The target was a bacterial transcription elongation factor GreA/GreB C-terminal domain-containing protein, possibly represented by a single domain.

Target sequence: MQTVAAVVPARARAQAKDRVELGCRVVVREARSRRAHTLTLVSPGEADPERDHISTESPLGQALLGRRLGESITIRAPIGELQYHIIEIT

Starting nanobody, numbered sequentially rather than by an antibody scheme: QVQLQESGGGLVQAGGSLRLSCAASGSISSIDAMGWYRQAPGKEREFVAAISSGGTTNYADSVKGRFTISRDNAKNTVYLQMNSLKPEDTAVYYCAVFSLGEEDTDYWGQGTQVTVSS

Structure prediction before any mutation:
């Protein structure tokens, strides 16, 4: 094993992940509008709406944590139910 | 922070129409939704209509078919077209922005009065 963690190619770490977790970049598609949104899951203190860095404790963050690529999630918000499809996890 | 500027309220006769507008300024995420609530004297604030940034809409049953919500994403402005108004629609109408990406952080306007006379 000549390769240590420091020499692991960045593309291997950026490849599709199996599950959404803290630090992931996630692309979701809103089911009815079909509009895609790119989000990054961060700690609550690191949330930044202008960069779409969303808190793991937000409604959308909670729904995404632990989900797999291709799954659908449903958010029950004051505006009603919103359904998103997870189309990328990196 | 988000600031909301409401306009378009007023006095109108039953059967008439009004269009409310609400412009949002400040930091708004690409997934945030905007909407309208109303509060009549002696009643609790109730949901009227909302629209997601992607254009998904939801309406209270009492306004379906009469009210239409729309959004101009370039201006971060939400509109409520209110047709076939009834005296029961009399209320203060509040604009709101709902964050799906932040914990329990919602922004509310100061409200605009809508009065529908018989």

All structures and effects on binding were computed, and however reasonable they appear, they are not measurements.

## Variant 1: S29F

The CDR1 substitution S29F was predicted to strengthen binding greatly. Serine had rested against target P49 and hydrogen-bonded to target D52. Phenylalanine gave up that bond but spread across target A47, D48, P49 and I54, suggesting that covering this patch with a broad nonpolar ring was worth more than the polar contact. Binder S30 also gained a hydrogen bond to target H37, while binder E102 lost contact with target P49. This variant became the working design.

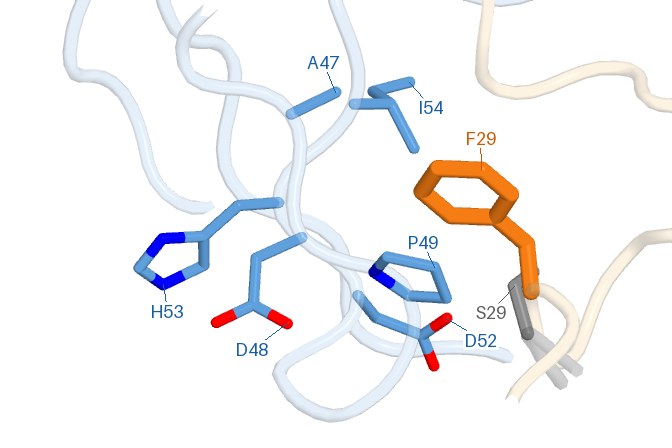
S29F beside target A47, D48, P49 and I54, with the old side chain in gray, the new one in orange and target residues in blue. These views use one predicted model apiece and draw its polar contacts as dashes; only those that persist from model to model count as bonds in the text.

## Variant 2: F98G and L100F

Together, F98G and L100F in CDR3 were disfavored by the calculation. Binder F98 had lain against target P78 and I79, whereas glycine made no lasting contact. Position 100 kept its backbone hydrogen bonds to target S58 and L60, but the new ring met target I75, A77 and L82 instead of P59. Binder A33 also lost contact with target I79. Uncovering that hydrophobic residue may have been costly, although the two effects could not be separated. Neither substitution was kept.

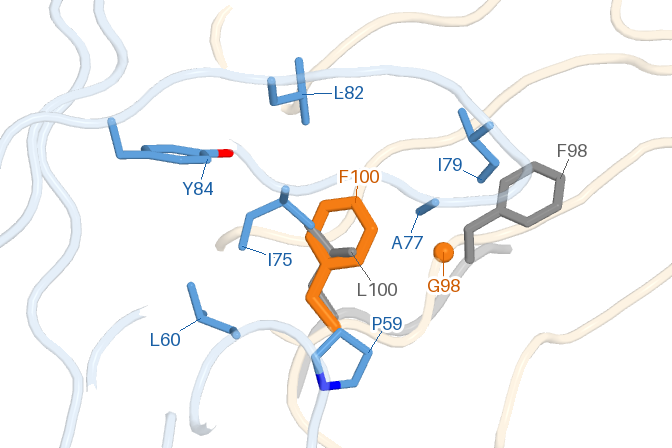
F98G and L100F with target P59, L60, I75, A77, I79 and L82.

## Variant 3: S27H and E103K

The pairing of S27H in CDR1 with E103K in CDR3 was predicted to be advantageous. Histidine exchanged the serine's hydrogen bond to target E50 for contact with both P49 and E50. Binder E103 had placed a negative charge next to target E57, and lysine kept the contact without the clash of charges, though no salt bridge appeared. Relief of repulsion was a plausible explanation, but neither substitution could be credited alone. Both entered the working design.

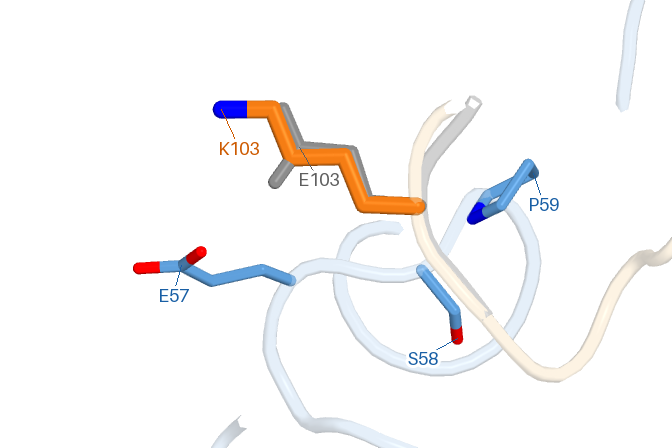
E103K near target E57, S58 and P59.

## Variant 4: T57S

T57S in CDR2 was predicted to be tolerated, with essentially no change in binding. Neither threonine nor serine touched the target consistently, so the missing methyl group presumably had little role at the interface. The working design was left as it stood.

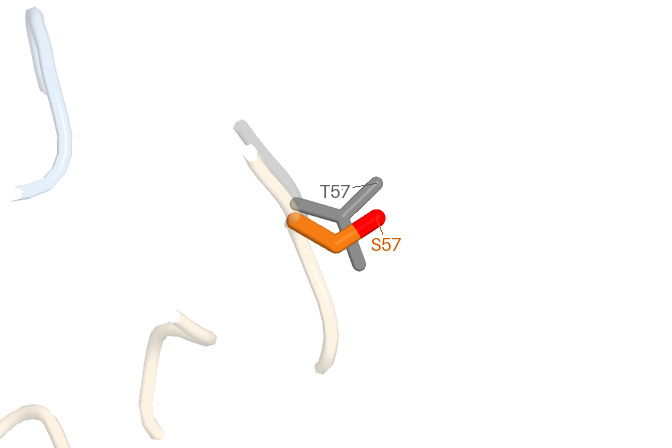
T57S, with no target residue close enough to be drawn.

## Variant 5: K103D

K103D was predicted to weaken binding severely. Like lysine, aspartate lay against target E57, but it brought negative charges together again. Because this substitution was made alone, it supported the inference that an acidic side chain at binder position 103 was a liability. Lysine was retained.

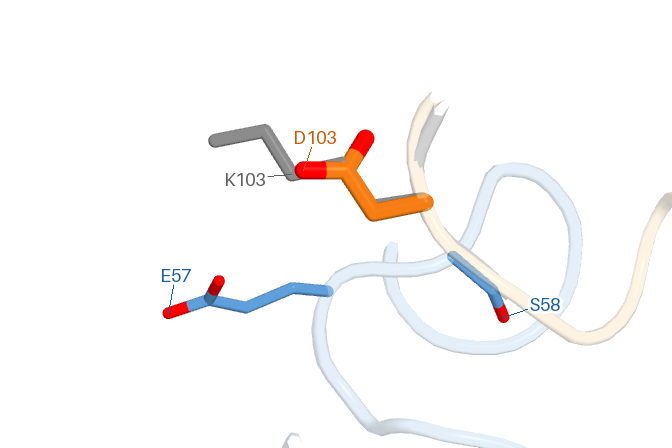
K103D beside target E57 and S58.

## Variant 6: T56S, T57S and E102N

The combination of T56S, T57S and E102N was neither favored nor disfavored by the calculation. Binder S56 reproduced the threonine's hydrogen bond to target E30 and its contact with target R32, and the backbone of binder S57 gained a hydrogen bond to R32. In CDR3, asparagine replaced the glutamate's contact with target A47 with only glancing approaches to that residue and its surroundings. These differences may have been minor or may have canceled out. None was adopted at this stage.

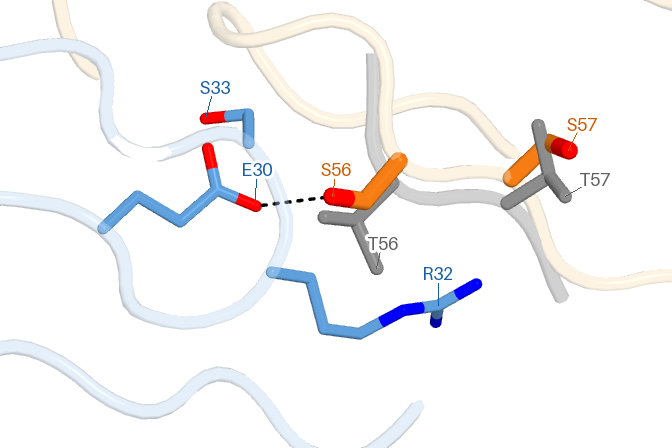
T56S and T57S near target E30, R32 and S33.

## Variant 7: H27K

With H27K, predicted binding stayed about the same. Histidine had touched target P49 and E50, whereas lysine touched only E50 and formed no salt bridge with it. The backbone of binder S53 also lost a hydrogen bond to target R35. A nearby acid thus did not guarantee a benefit from positive charge, and histidine remained.

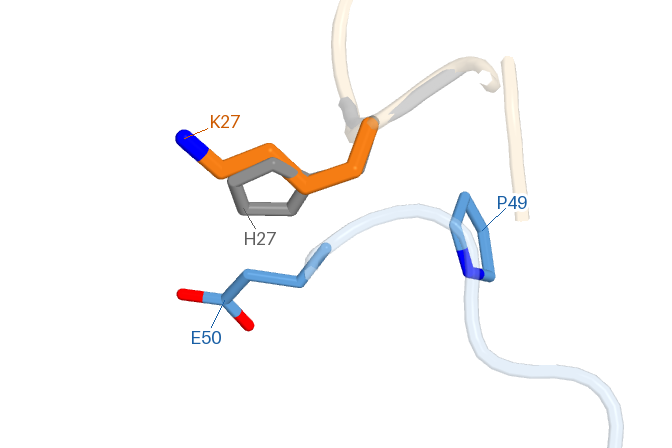
H27K beside target P49 and E50.

## Variant 8: S52W and L100Y

S52W in CDR2, combined with L100Y, was predicted to be damaging. Tryptophan lost the serine's hydrogen bond to target E30 and lay against target R32 and G80. Tyrosine reached target H37, L39, I54 and L60 and hydrogen-bonded to target D52, but the backbone bonds that binder L100 had made to target S58 and L60 disappeared. The nanobody shifted on the target, and binder S30 lost its bonds to H37 and D52. One or both bulky residues may have displaced an otherwise well-matched set of hydrogen bonds. The pair was discarded.

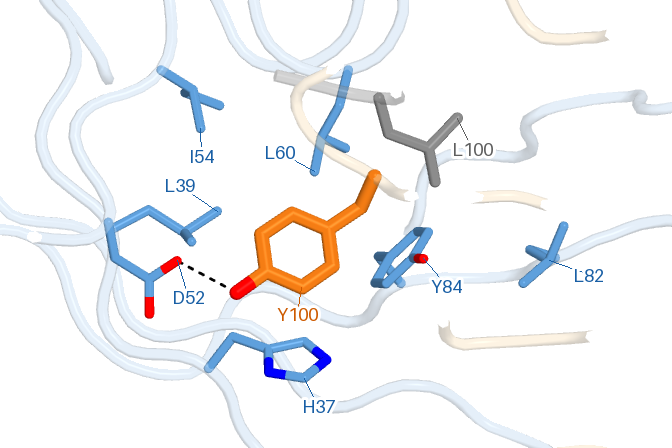
L100Y among target H37, L39, D52, I54 and L60.

## Variant 9: G54Q

The calculation disfavored G54Q in CDR2. Glycine had offered a backbone hydrogen bond to target E30, while glutamine bonded to the backbones of target E30 and R35 as well as to S33 and H37. Meanwhile, binder S53 lost its backbone bond to R35, and binder T56 lost contact with target R32. The added bonds did not explain the outcome, but the neighboring losses suggested that the loop needed glycine's small size or conformational freedom. Glycine was kept.

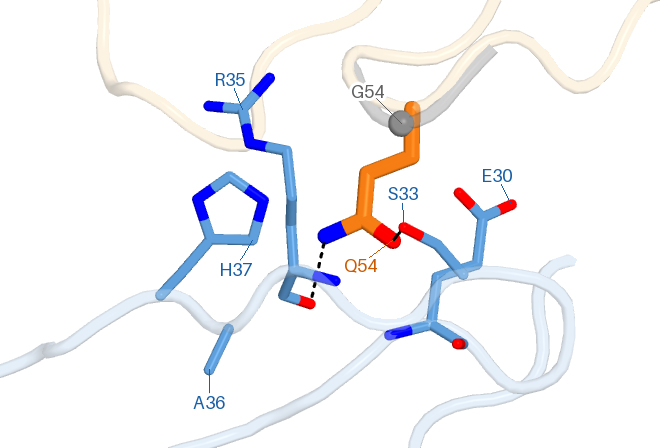
G54Q with target E30, S33, R35 and H37.

## Variant 10: F29L

A large loss of binding was predicted for F29L. Leucine still touched target P49 and I54, but met D52 in place of D48, and binder H27 lost its contact with P49. Hydrophobicity alone therefore seemed insufficient at position 29, where a flat aromatic ring probably fitted the surface better than a branched chain. The working design retained phenylalanine.

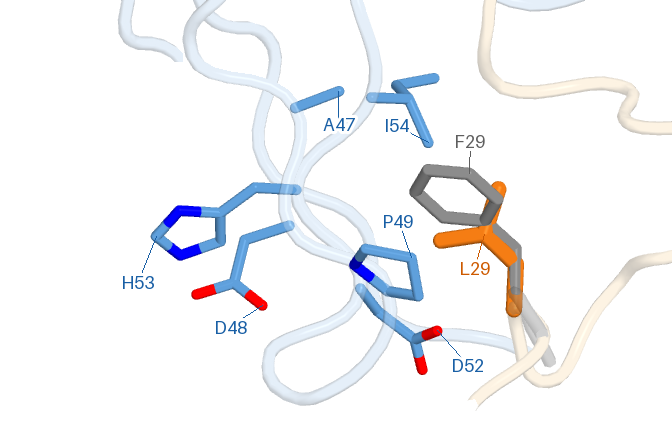
F29L beside target D48, P49, D52 and I54.

## Variant 11: A33P, T56S and T57S

A33P in CDR1, introduced with T56S and T57S, was favored by the calculation. Proline touched target I79 as alanine had, binder S56 preserved the contacts with target E30 and R32, and position 57 stayed clear of the target. Binder I31 moved from target L39 to Y84, and binder S53 lost its backbone bond to target R35. These contacts offered no clear explanation. Proline might have stiffened CDR1 in a useful shape, and the serines had shown no benefit in earlier variants, but A33P was never tested alone. All three substitutions were carried into the working design.

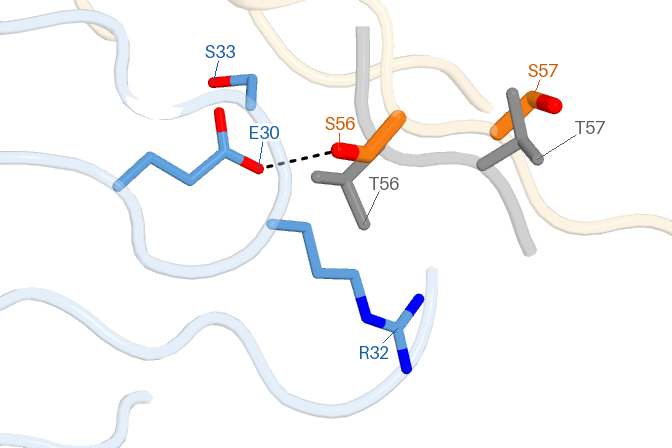
T56S and T57S beside target E30, R32 and S33.

## Variant 12: F29V, S53R and S56W

Jointly, F29V, S53R and S56W were predicted to weaken binding. Valine reached target P49 and I54 but not D48 and D52, which phenylalanine had also covered. Arginine touched target H37 without the serine's hydrogen bond. Tryptophan gave up the bond to target E30 and spread over target R32, I79, G80 and L82. Binder S30 lost its bond to H37, although binder K103 gained a salt bridge with target E57. The result was consistent with a need for the ring at position 29 without isolating that cause, and the variant was set aside.

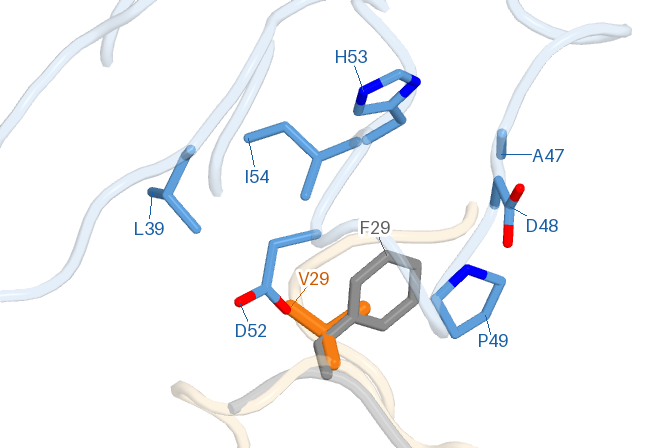
F29V near target D48, P49, D52 and I54.

## Variant 13: S30R, A50L and S56W

S30R, A50L and S56W were predicted to be tolerated as a group, giving no clear gain. Arginine replaced the serine's hydrogen bonds to target H37 and D52 with a salt bridge to D52 and a bond to the backbone of target E50. Leucine, like alanine, touched target I79, while tryptophan traded the bond to target E30 for contact with L82 and stayed against R32. Binder Y37 reached I79, but binder N58 lost its bond to that residue's backbone. Gains and losses may have balanced, and the working design was unchanged.

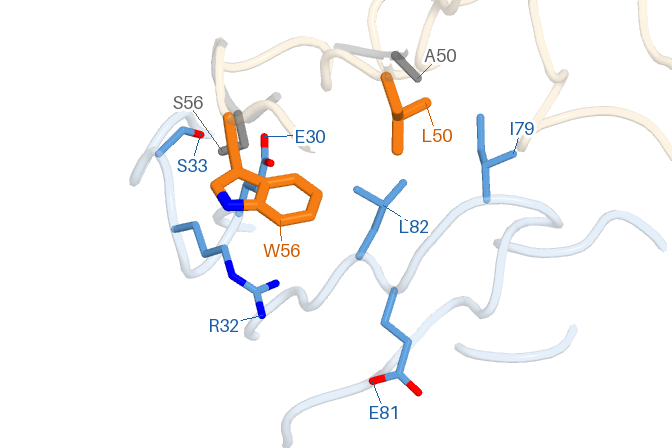
A50L and S56W with target E30, R32, I79 and L82.

## Variant 14: H27I

H27I made no appreciable difference to predicted binding. Isoleucine lay against target P49 and E50 just as histidine had, and binder S56 gained a hydrogen bond to the backbone of target S33. With histidine, lysine and isoleucine all faring alike, position 27 appeared undemanding in its chemistry. Histidine stayed in place.

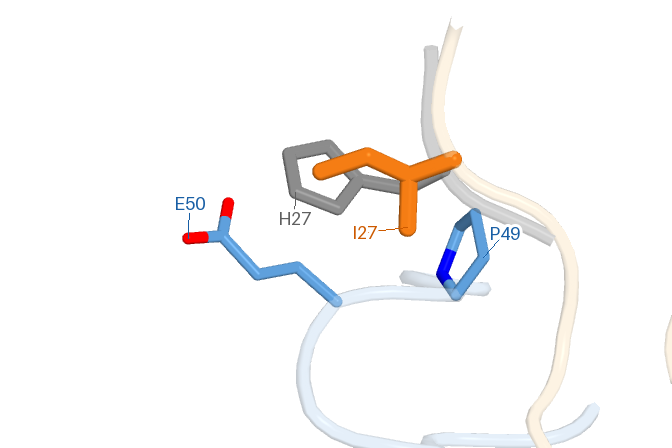
H27I against target P49 and E50.

## Variant 15: G54R

G54R was strongly disfavored by the calculation. In the working design, glycine only brushed target E30, S33 and R35. Arginine pressed against target R35 and H37 and hydrogen-bonded to H37 and the backbone of A36, while binder I31 moved from target Y84 to L39. As with glutamine, added contacts accompanied a poorer prediction, again suggesting that the loop accommodated a long side chain badly. Positive charge beside R35 may have increased the penalty. The substitution was rejected.

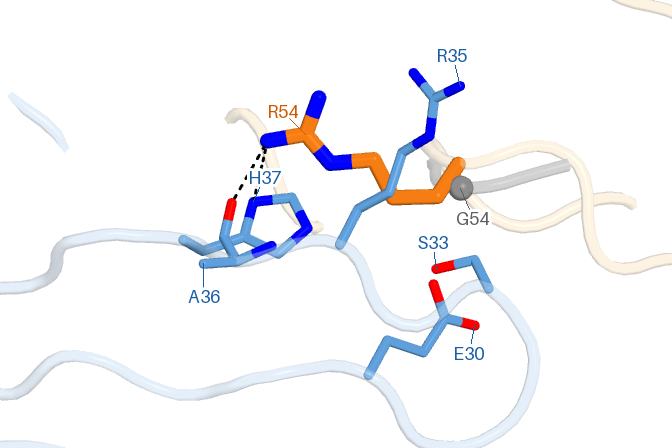
G54R beside target R35, A36 and H37.

## Variant 16: I28V, A50V and G101H

The set of I28V, A50V and G101H was predicted to be highly damaging. Beforehand, binder I28 had grazed target P49, binder A50 had touched target I79, and binder G101 had formed a hydrogen bond between its backbone and that of target S55. The variant could not be placed reliably on the target, so its contacts were unknown. Histidine may have obstructed the close backbone approach that glycine allowed, but neither valine could be excluded as a cause. None of the three was kept.

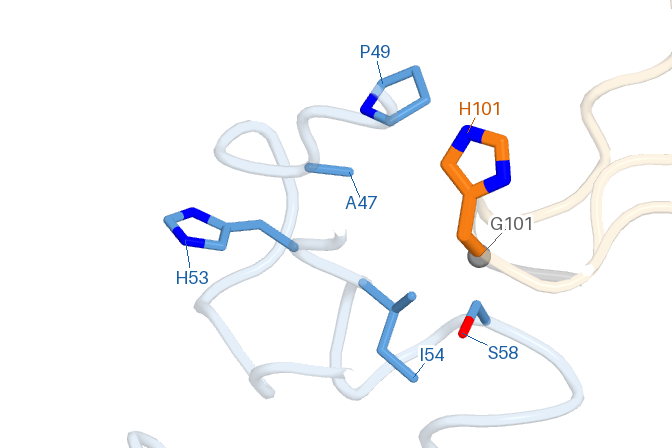
G101H near target A47, P49, H53, I54 and S58.

## The final design and the target's preferences

The best design overall was variant 11, which carried S27H, S29F, A33P, T56S, T57S and E103K. It was predicted to bind much more strongly than the starting nanobody, and its interface was modelled with confidence.

Final sequence: QVQLQESGGGLVQAGGSLRLSCAASGHIFSIDPMGWYRQAPGKEREFVAAISSGGSSNYADSVKGRFTISRDNAKNTVYLQMNSLKPEDTAVYYCAVFSLGEKDTDYWGQGTQVTVSS

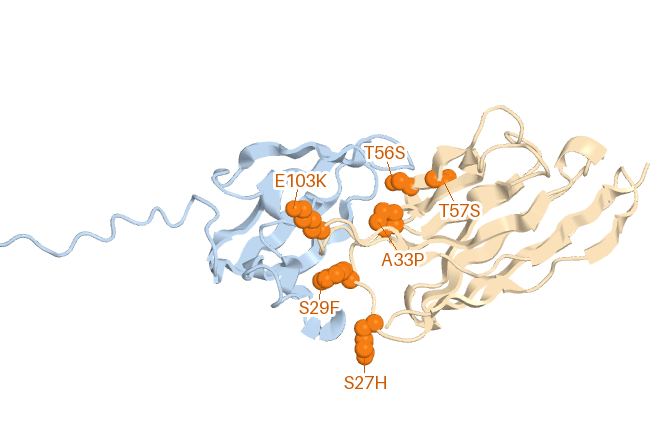
The final complex, with the target in pale blue, the nanobody in pale orange and side chains that differ from the start as orange spheres.

The predictions most clearly favored an aromatic ring at binder position 29, over target P49 and I54, glycine at binder position 54, and lysine rather than an acid at binder position 103, beside target E57. Binder position 27 accepted varied side chains.

The rest of the favored interface rested on contacts whose individual value was not isolated. Nonpolar binder residues P33, F47, A50 and F98 covered target P78 and I79, while binder I31 met target H37, L60 and Y84. Small polar side chains supplied hydrogen bonds, from binder S30 and S53 to target H37, from S30 to target D52, from binder S52 and S56 to target E30, and from binder N58 to the backbone of target I79. The backbones of binder L100 and G101 bonded to target S55, S58 and L60.

The calculations argued against a smaller side chain at binder position 29, a long one at 54 and negative charge at 103. Less certainly, since these changes came in combinations, they also argued against removing the ring at 98 or adding bulk at 52, 100 or 101. Overall, they favored fitting the target's nonpolar patches and avoiding repulsion while leaving room for the existing hydrogen bonds.